Target, a DNA-binding protein from the Parcubacteria group (possibly a single domain of it): MAEINNVAAVLATKTVKGGGRTYFFDLRESKKGNKYVQVTESRRGQDGQNIRNTLFLFPDHAQEFQSALNEIIEQV

Starting minibinder: SKNKFSPEDYEEVATLQLAALEEQFNNIIRESKKANGKDDPEIRAQTEFFSSQINLTISALEKRIKKMKGGDEALKKLLKKFKELQERLRKRQ

This is the structural model for those sequences.
Amino acid sequence: MAEINNVAAVLATKTVKGGGRTYFFDLRESKKGNKYVQVTESRRGQDGQNIRNTLFLFPDHAQEFQSALNEIIEQV
Amino acid sequence: SKNKFSPEDYEEVATLQLAALEEQFNNIIRESKKANGKDDPEIRAQTEFFSSQINLTISALEKRIKKMKGGDEALKKLLKKFKELQERLRKRQ
């Protein structure tokens, strides 16, 4: 069965723009109804193509990720 | 919590991660070819990020497969694909 494209449900999104990049923070729902976070960095390549870096934050680790990011940001 | 991830959820998200990393790897190759051997800090940073993501994903999948004590065929198949991608990245040097 071709199940891959069934995870397109986006419940919420926040967008941050800056420095020639756009960051998307998407709350997504799995086929079984469980939530996870997708973070996408989007930029333009030299040929004008859209270049994306994507990572997925599982519920168990999303808050740890948030805490680690906040700690590092405090040093900026 | 209602957000517990099942083995099927891990398979679903790992499949998406593999597709995203394959796309990103192809973009790195394309941009590296255009740079024609010149050092590009952005390409280097993207390569280091992808290497780290592949390594961490492999480690997480191995840990999960071991914990499940079974033939989770889908996760093992995905692990093989991540290891193949890791090897392709290593060959770039």

The site consists mainly of β-strands and their connecting loops. The binder's first helix runs from the target's K31 and K32, across aromatic Y36, F56 and F58, to I51, while its second helix reaches the target's R21, R43 and L55. Every structure and every effect on binding described here is computed, not measured.

The first step is Q24M, at a first-helix glutamine that rests against the target's N53. Predicted binding is essentially unchanged, and the substitution is dropped. Methionine touches both N53 and neighboring T54, but this wider contact brings no evident benefit.

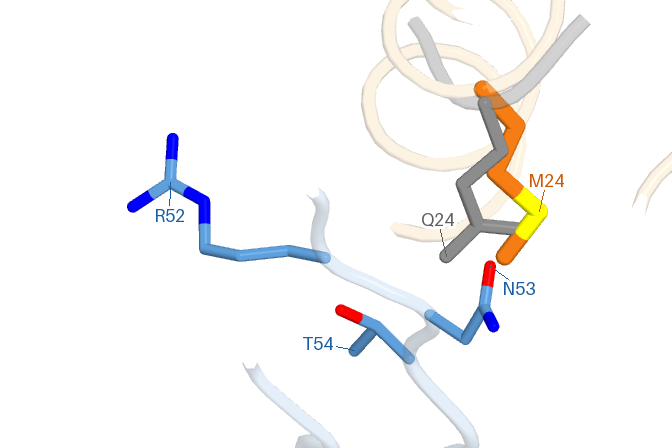
Q24M beside the target's R52, N53 and T54, with the old side chain gray, the new one orange and target residues blue. Here and below, any dashes link polar atoms that lie close in one sampled model; the discussion ignores those that don't recur across predictions.

E31I replaces a first-helix glutamate that pairs with the target's R43 and lies against its I51. Predicted binding stays level, so glutamate remains. Isoleucine keeps the I51 contact without the salt bridge, which suggests that this ion pair is dispensable or offset by shifts in nearby contacts.

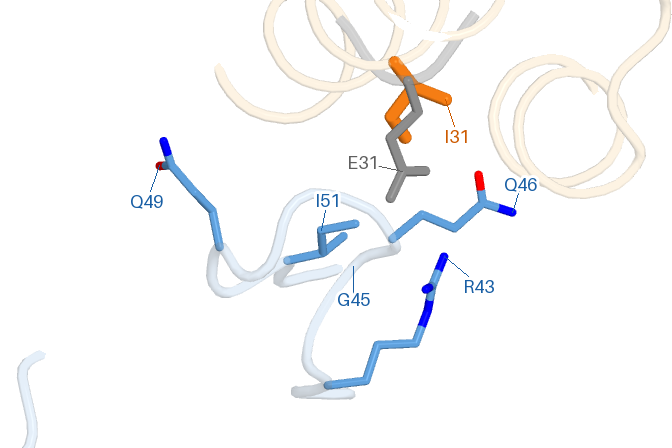
E31I with the target's R43, Q46, Q49 and I51.

E12L alters a first-helix glutamate that sits against the target's S30 and K31 and hydrogen-bonds to the K31 backbone. Predicted binding is far weaker, and the variant is discarded. No reliable bound arrangement emerges. Leucine cannot make that hydrogen bond and probably suits this polar edge poorly.

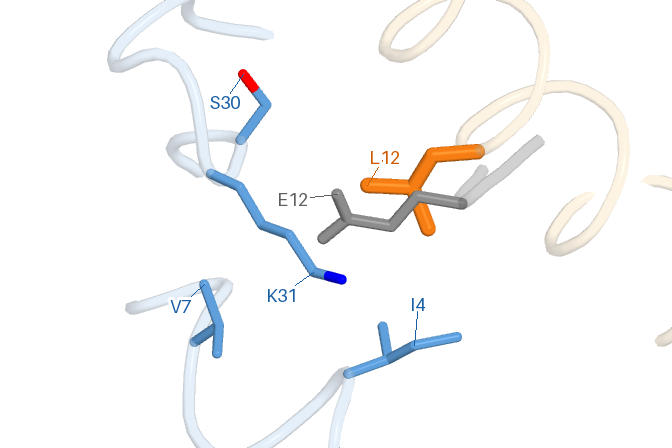
E12L near the target's S30 and K31.

K2V/F5L/A20E changes the binder's N-terminal loop and first helix. K2 and A20 only graze the target's N34 and T54, respectively, whereas F5 nestles among its N34, Y36, F58 and P59. The combination is predicted to diminish binding sharply and is set aside. The complex cannot be modelled with confidence. Losing the well-packed ring is a plausible cause, though a new charge beside T54 could also matter.

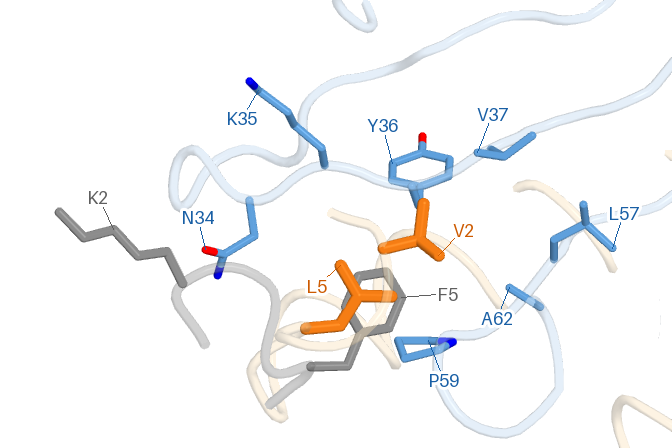
F5L and K2V with target residues including N34, Y36 and P59.

A14F enlarges a first-helix alanine that has no stable contact with the target. Predicted binding is stronger, and this variant becomes the current lead. The new ring meets the target's F58, probably extending the nonpolar patch already formed there by the binder's F5, Y10 and V13.

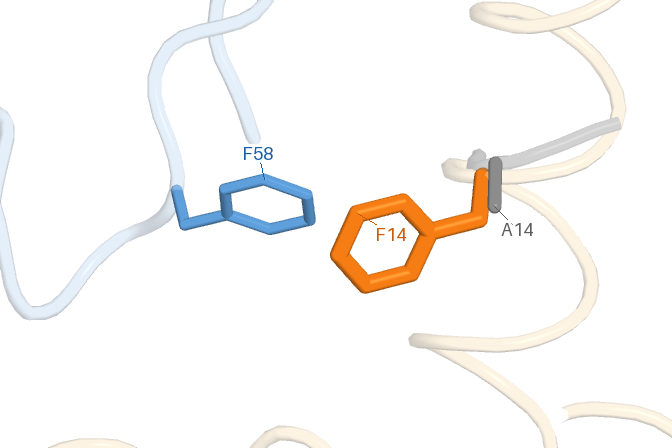
A14F and the target's F58.

In Y10R/E23D, both on the first helix, the original tyrosine leans on the target's F58 and the glutamate pairs with its R52. Predicted binding is weaker than for the current lead, which stands. Arginine still touches F58 and adds a salt bridge to the target's D60, but the shorter aspartate loses R52. Either the missing ring or the missing ion pair could be responsible.

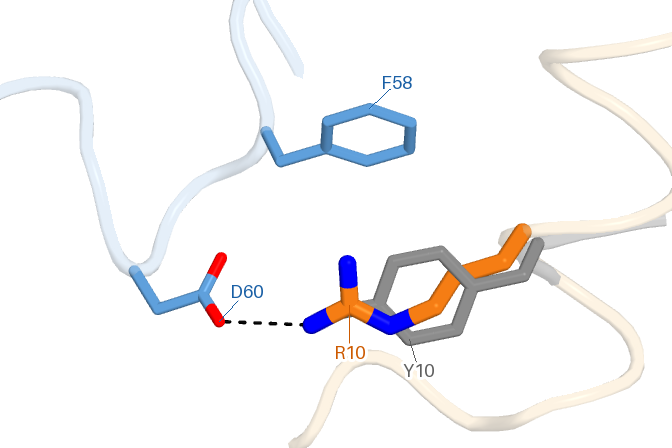
Y10R with the target's F58 and D60.

Y10L changes only the tyrosine beside the target's F58. This is predicted to diminish binding, so tyrosine stays. Leucine still reaches F58, while the binder's A20 loses touch with the target's T54. Since both leucine and arginine contact F58, a broad aromatic face probably offers more than simple contact.

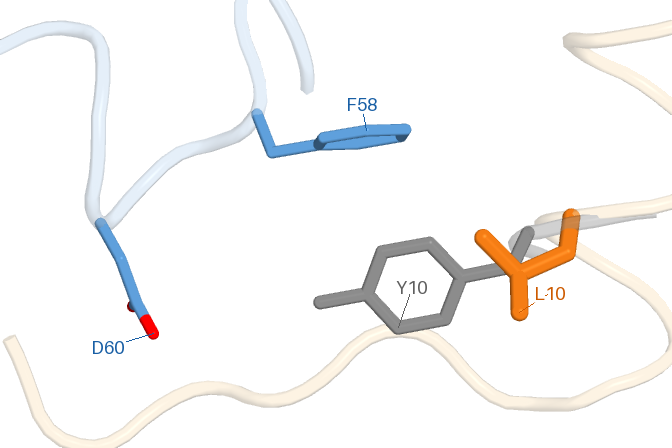
Y10L with the target's F58 and D60.

N3H/S6Y/E42R involves the binder's loop residues N3, against the target's P59, and S6, brushing its K32, along with second-helix E42, paired with its R21 and R43. The variant has weaker predicted binding and is not kept. Tyrosine settles against K32, histidine leaves P59, and the new arginine sits close to R43. Repulsion in place of attraction is a likely contributor, though it is not tested alone.

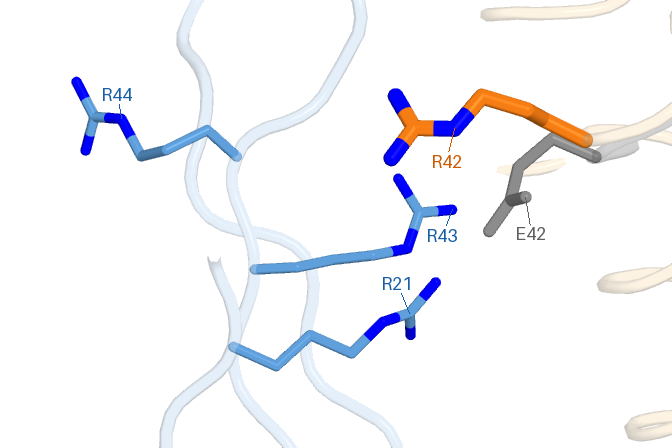
E42R with the target's R21, R43 and R44.

Y10R/F14W/N27L replaces first-helix residues that contact the target's F58 (Y10 and F14) and I51 (N27). Predicted binding is weaker, leaving the current lead in place. All those contacts persist, and arginine again pairs with the target's D60. The result fits a preference for tyrosine at binder position 10, but the other substitutions may share the cost.

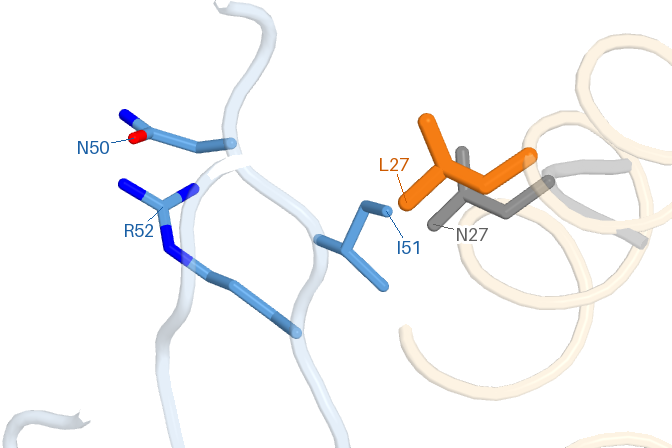
N27L beside the target's N50, I51 and R52.

In K4S/A20V/E42L, the binder's K4 hydrogen-bonds through its backbone to the target's N34, A20 rests on its T54, and E42 pairs with its R21 and R43. Much weaker binding is predicted, and the set is dropped. No dependable placement of the binder is found. Removing the acid beside the arginines, or crowding T54 with valine, could explain this.

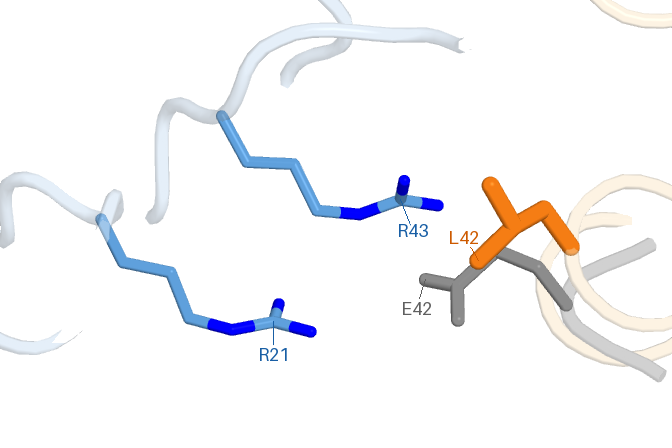
E42L with the target's R21 and R43.

K34L acts in the loop after the binder's first helix, where lysine touches the target's D47 and forms a salt bridge with it. The substitution is predicted to boost binding and is carried forward. Leucine lies against the target's Q46 and D47, and the binder's E31 gains a hydrogen bond to that glutamine. Close packing may be worth more here than an exposed ion pair.

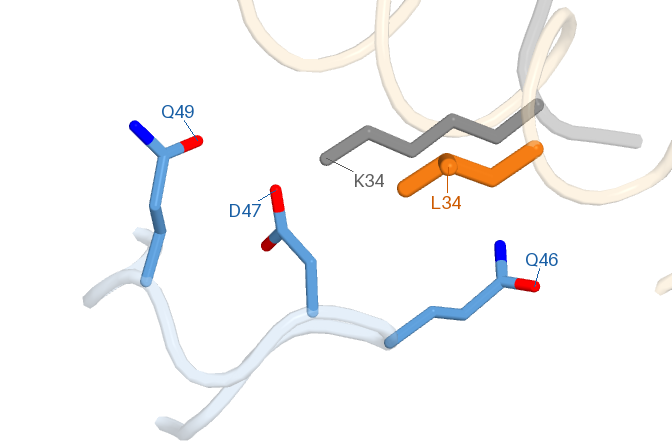
K34L with the target's Q46, D47 and Q49.

Next comes A35P/Q46D/L56F. The binder's loop residue A35 skims the target's Q46. On the second helix, the binder's own Q46 hydrogen-bonds to the target's R43 and N53, and L56 has no persistent contact. Predicted binding is stronger, and all three join the current lead. Proline's backbone hydrogen-bonds to the target's Q46, while phenylalanine finds no regular partner. Aspartate keeps the N53 bond and forms a salt bridge with R43, which may outweigh its nearness to the target's acidic E41. The individual contributions are unresolved.

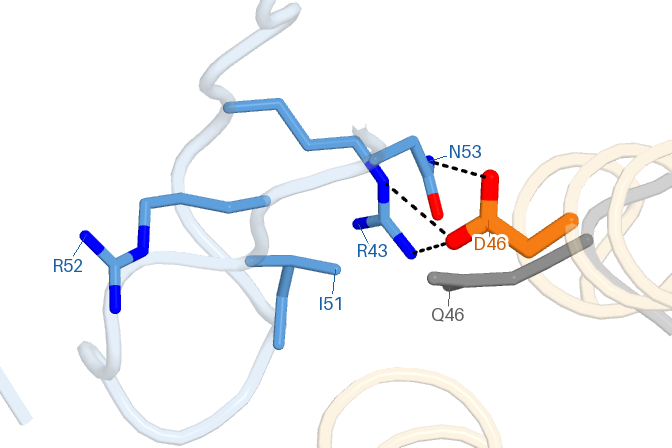
The binder's Q46D with the target's R43, I51, R52 and N53.

K66A trims a second-helix lysine that makes no lasting contact with the target. Predicted binding is about the same, and lysine is retained. Alanine makes no such contact either, as expected for a position away from the interface.

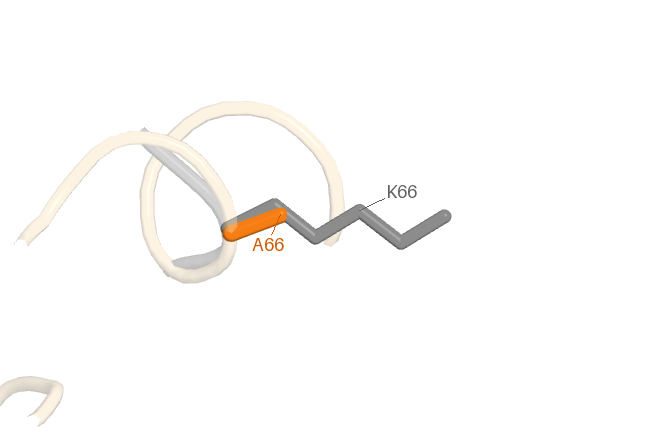
K66A, with no target residue close enough to be drawn.

K4N/Q53I/R64K changes the binder's K4, whose backbone bonds to the target's N34, and second-helix Q53 and R64, which engage the target's T54 backbone and D60, respectively. Together they are predicted to boost binding and are adopted. Asparagine preserves the backbone bond, but isoleucine only brushes the target's T54 and L55, and lysine scarcely reaches D60. These contacts do not explain the gain. It may instead come from the binder's Q17, which now hydrogen-bonds to the target's backbone at T54 and F56.

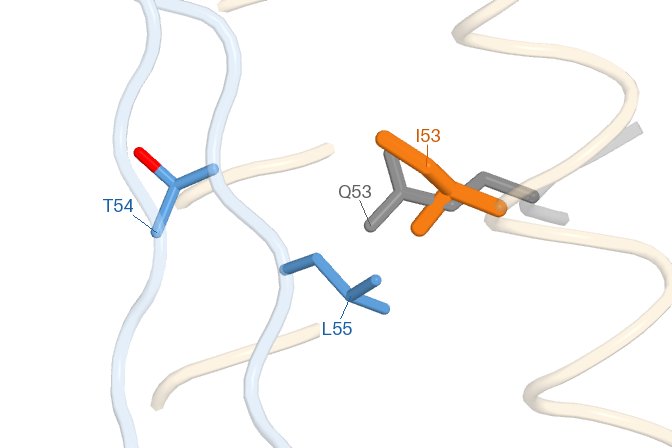
Q53I with the target's T54 and L55.

K2N/A45H alters an N-terminal lysine and a second-helix alanine, neither in steady contact with the target at this point. Stronger binding is predicted, and the pair enters the current lead. Asparagine hydrogen-bonds to the target's D60, including its backbone, while histidine lies against the target's R21 and hydrogen-bonds to it. Either or both may help by extending the polar rim of the interface.

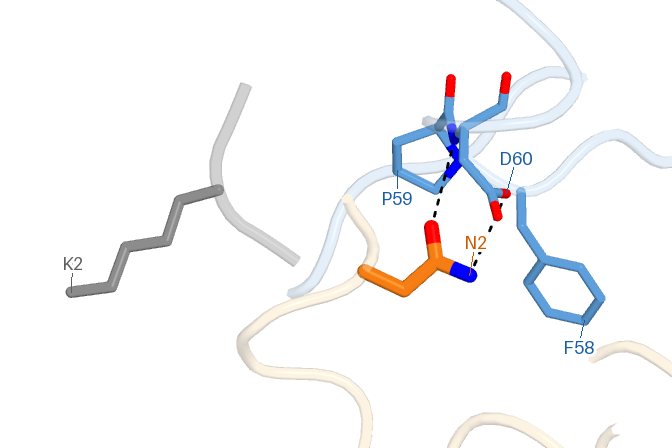
K2N with the target's F58, P59 and D60, the old binder overlaid on the new pose.

R30T removes a first-helix arginine that pairs with the target's D47. Predicted binding hardly moves, and arginine stays. Threonine has no consistent target contact, so this salt bridge appears to add little.

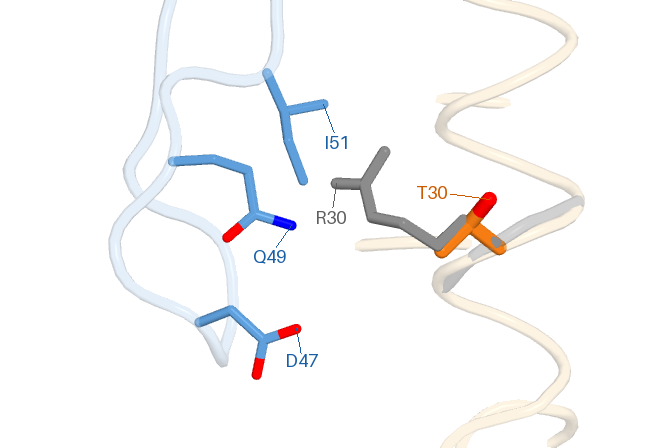
R30T with the target's D47, Q49 and I51.

The best design overall carries K2N/K4N/A14F/K34L/A35P/A45H/Q46D/Q53I/L56F/R64K. Its interface is modelled confidently, and its predicted binding is far stronger than at the start. In this model the binder's F56 also contacts the target's L55, L57 and H61.

Final sequence: SNNNFSPEDYEEVFTLQLAALEEQFNNIIRESKLPNGKDDPEIRHDTEFFSSIINFTISALEKKIKKMKGGDEALKKLLKKFKELQERLRKRQ

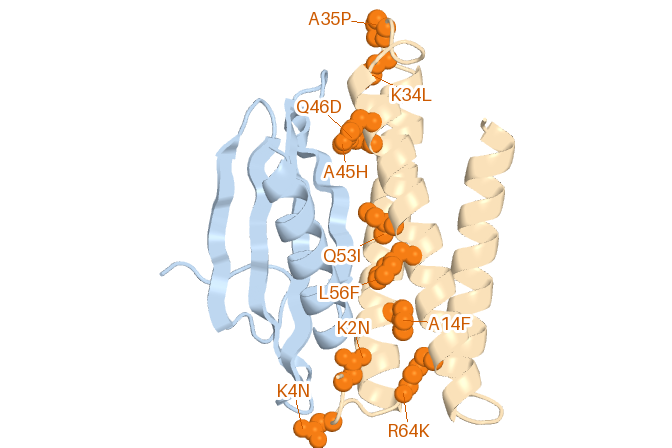
The final complex, with the target pale blue, the binder pale orange and side chains that differ from the start as orange spheres.

Against this target, the predictions favor a nonpolar, largely aromatic cluster around its Y36, F56 and F58, supplied by the binder's F5, Y10, V13, F14 and L16. Single substitutions support tyrosine over leucine at binder position 10 and phenylalanine over alanine at 14. They also favor glutamate over leucine at 12, bonded to the target's K31 backbone, and leucine over lysine at 34, beside the target's Q46 and D47.

Evidence from combined substitutions is less certain. It favors acids at binder positions 42 and 46 facing the target's R21 and R43, and hydrogen-bonding side chains at 2 and 45 for the target's D60 and R21. The binder's Q17 appears well suited to the exposed backbone of the target's T54 and F56. The predictions argue against leucine at binder positions 10 and 12 and, more tentatively, against removing the ring at 5, enlarging the alanine at 20, or placing a basic or nonpolar residue at 42. Salt bridges to the target's D47 or D60 seem a poor reason to give up good packing.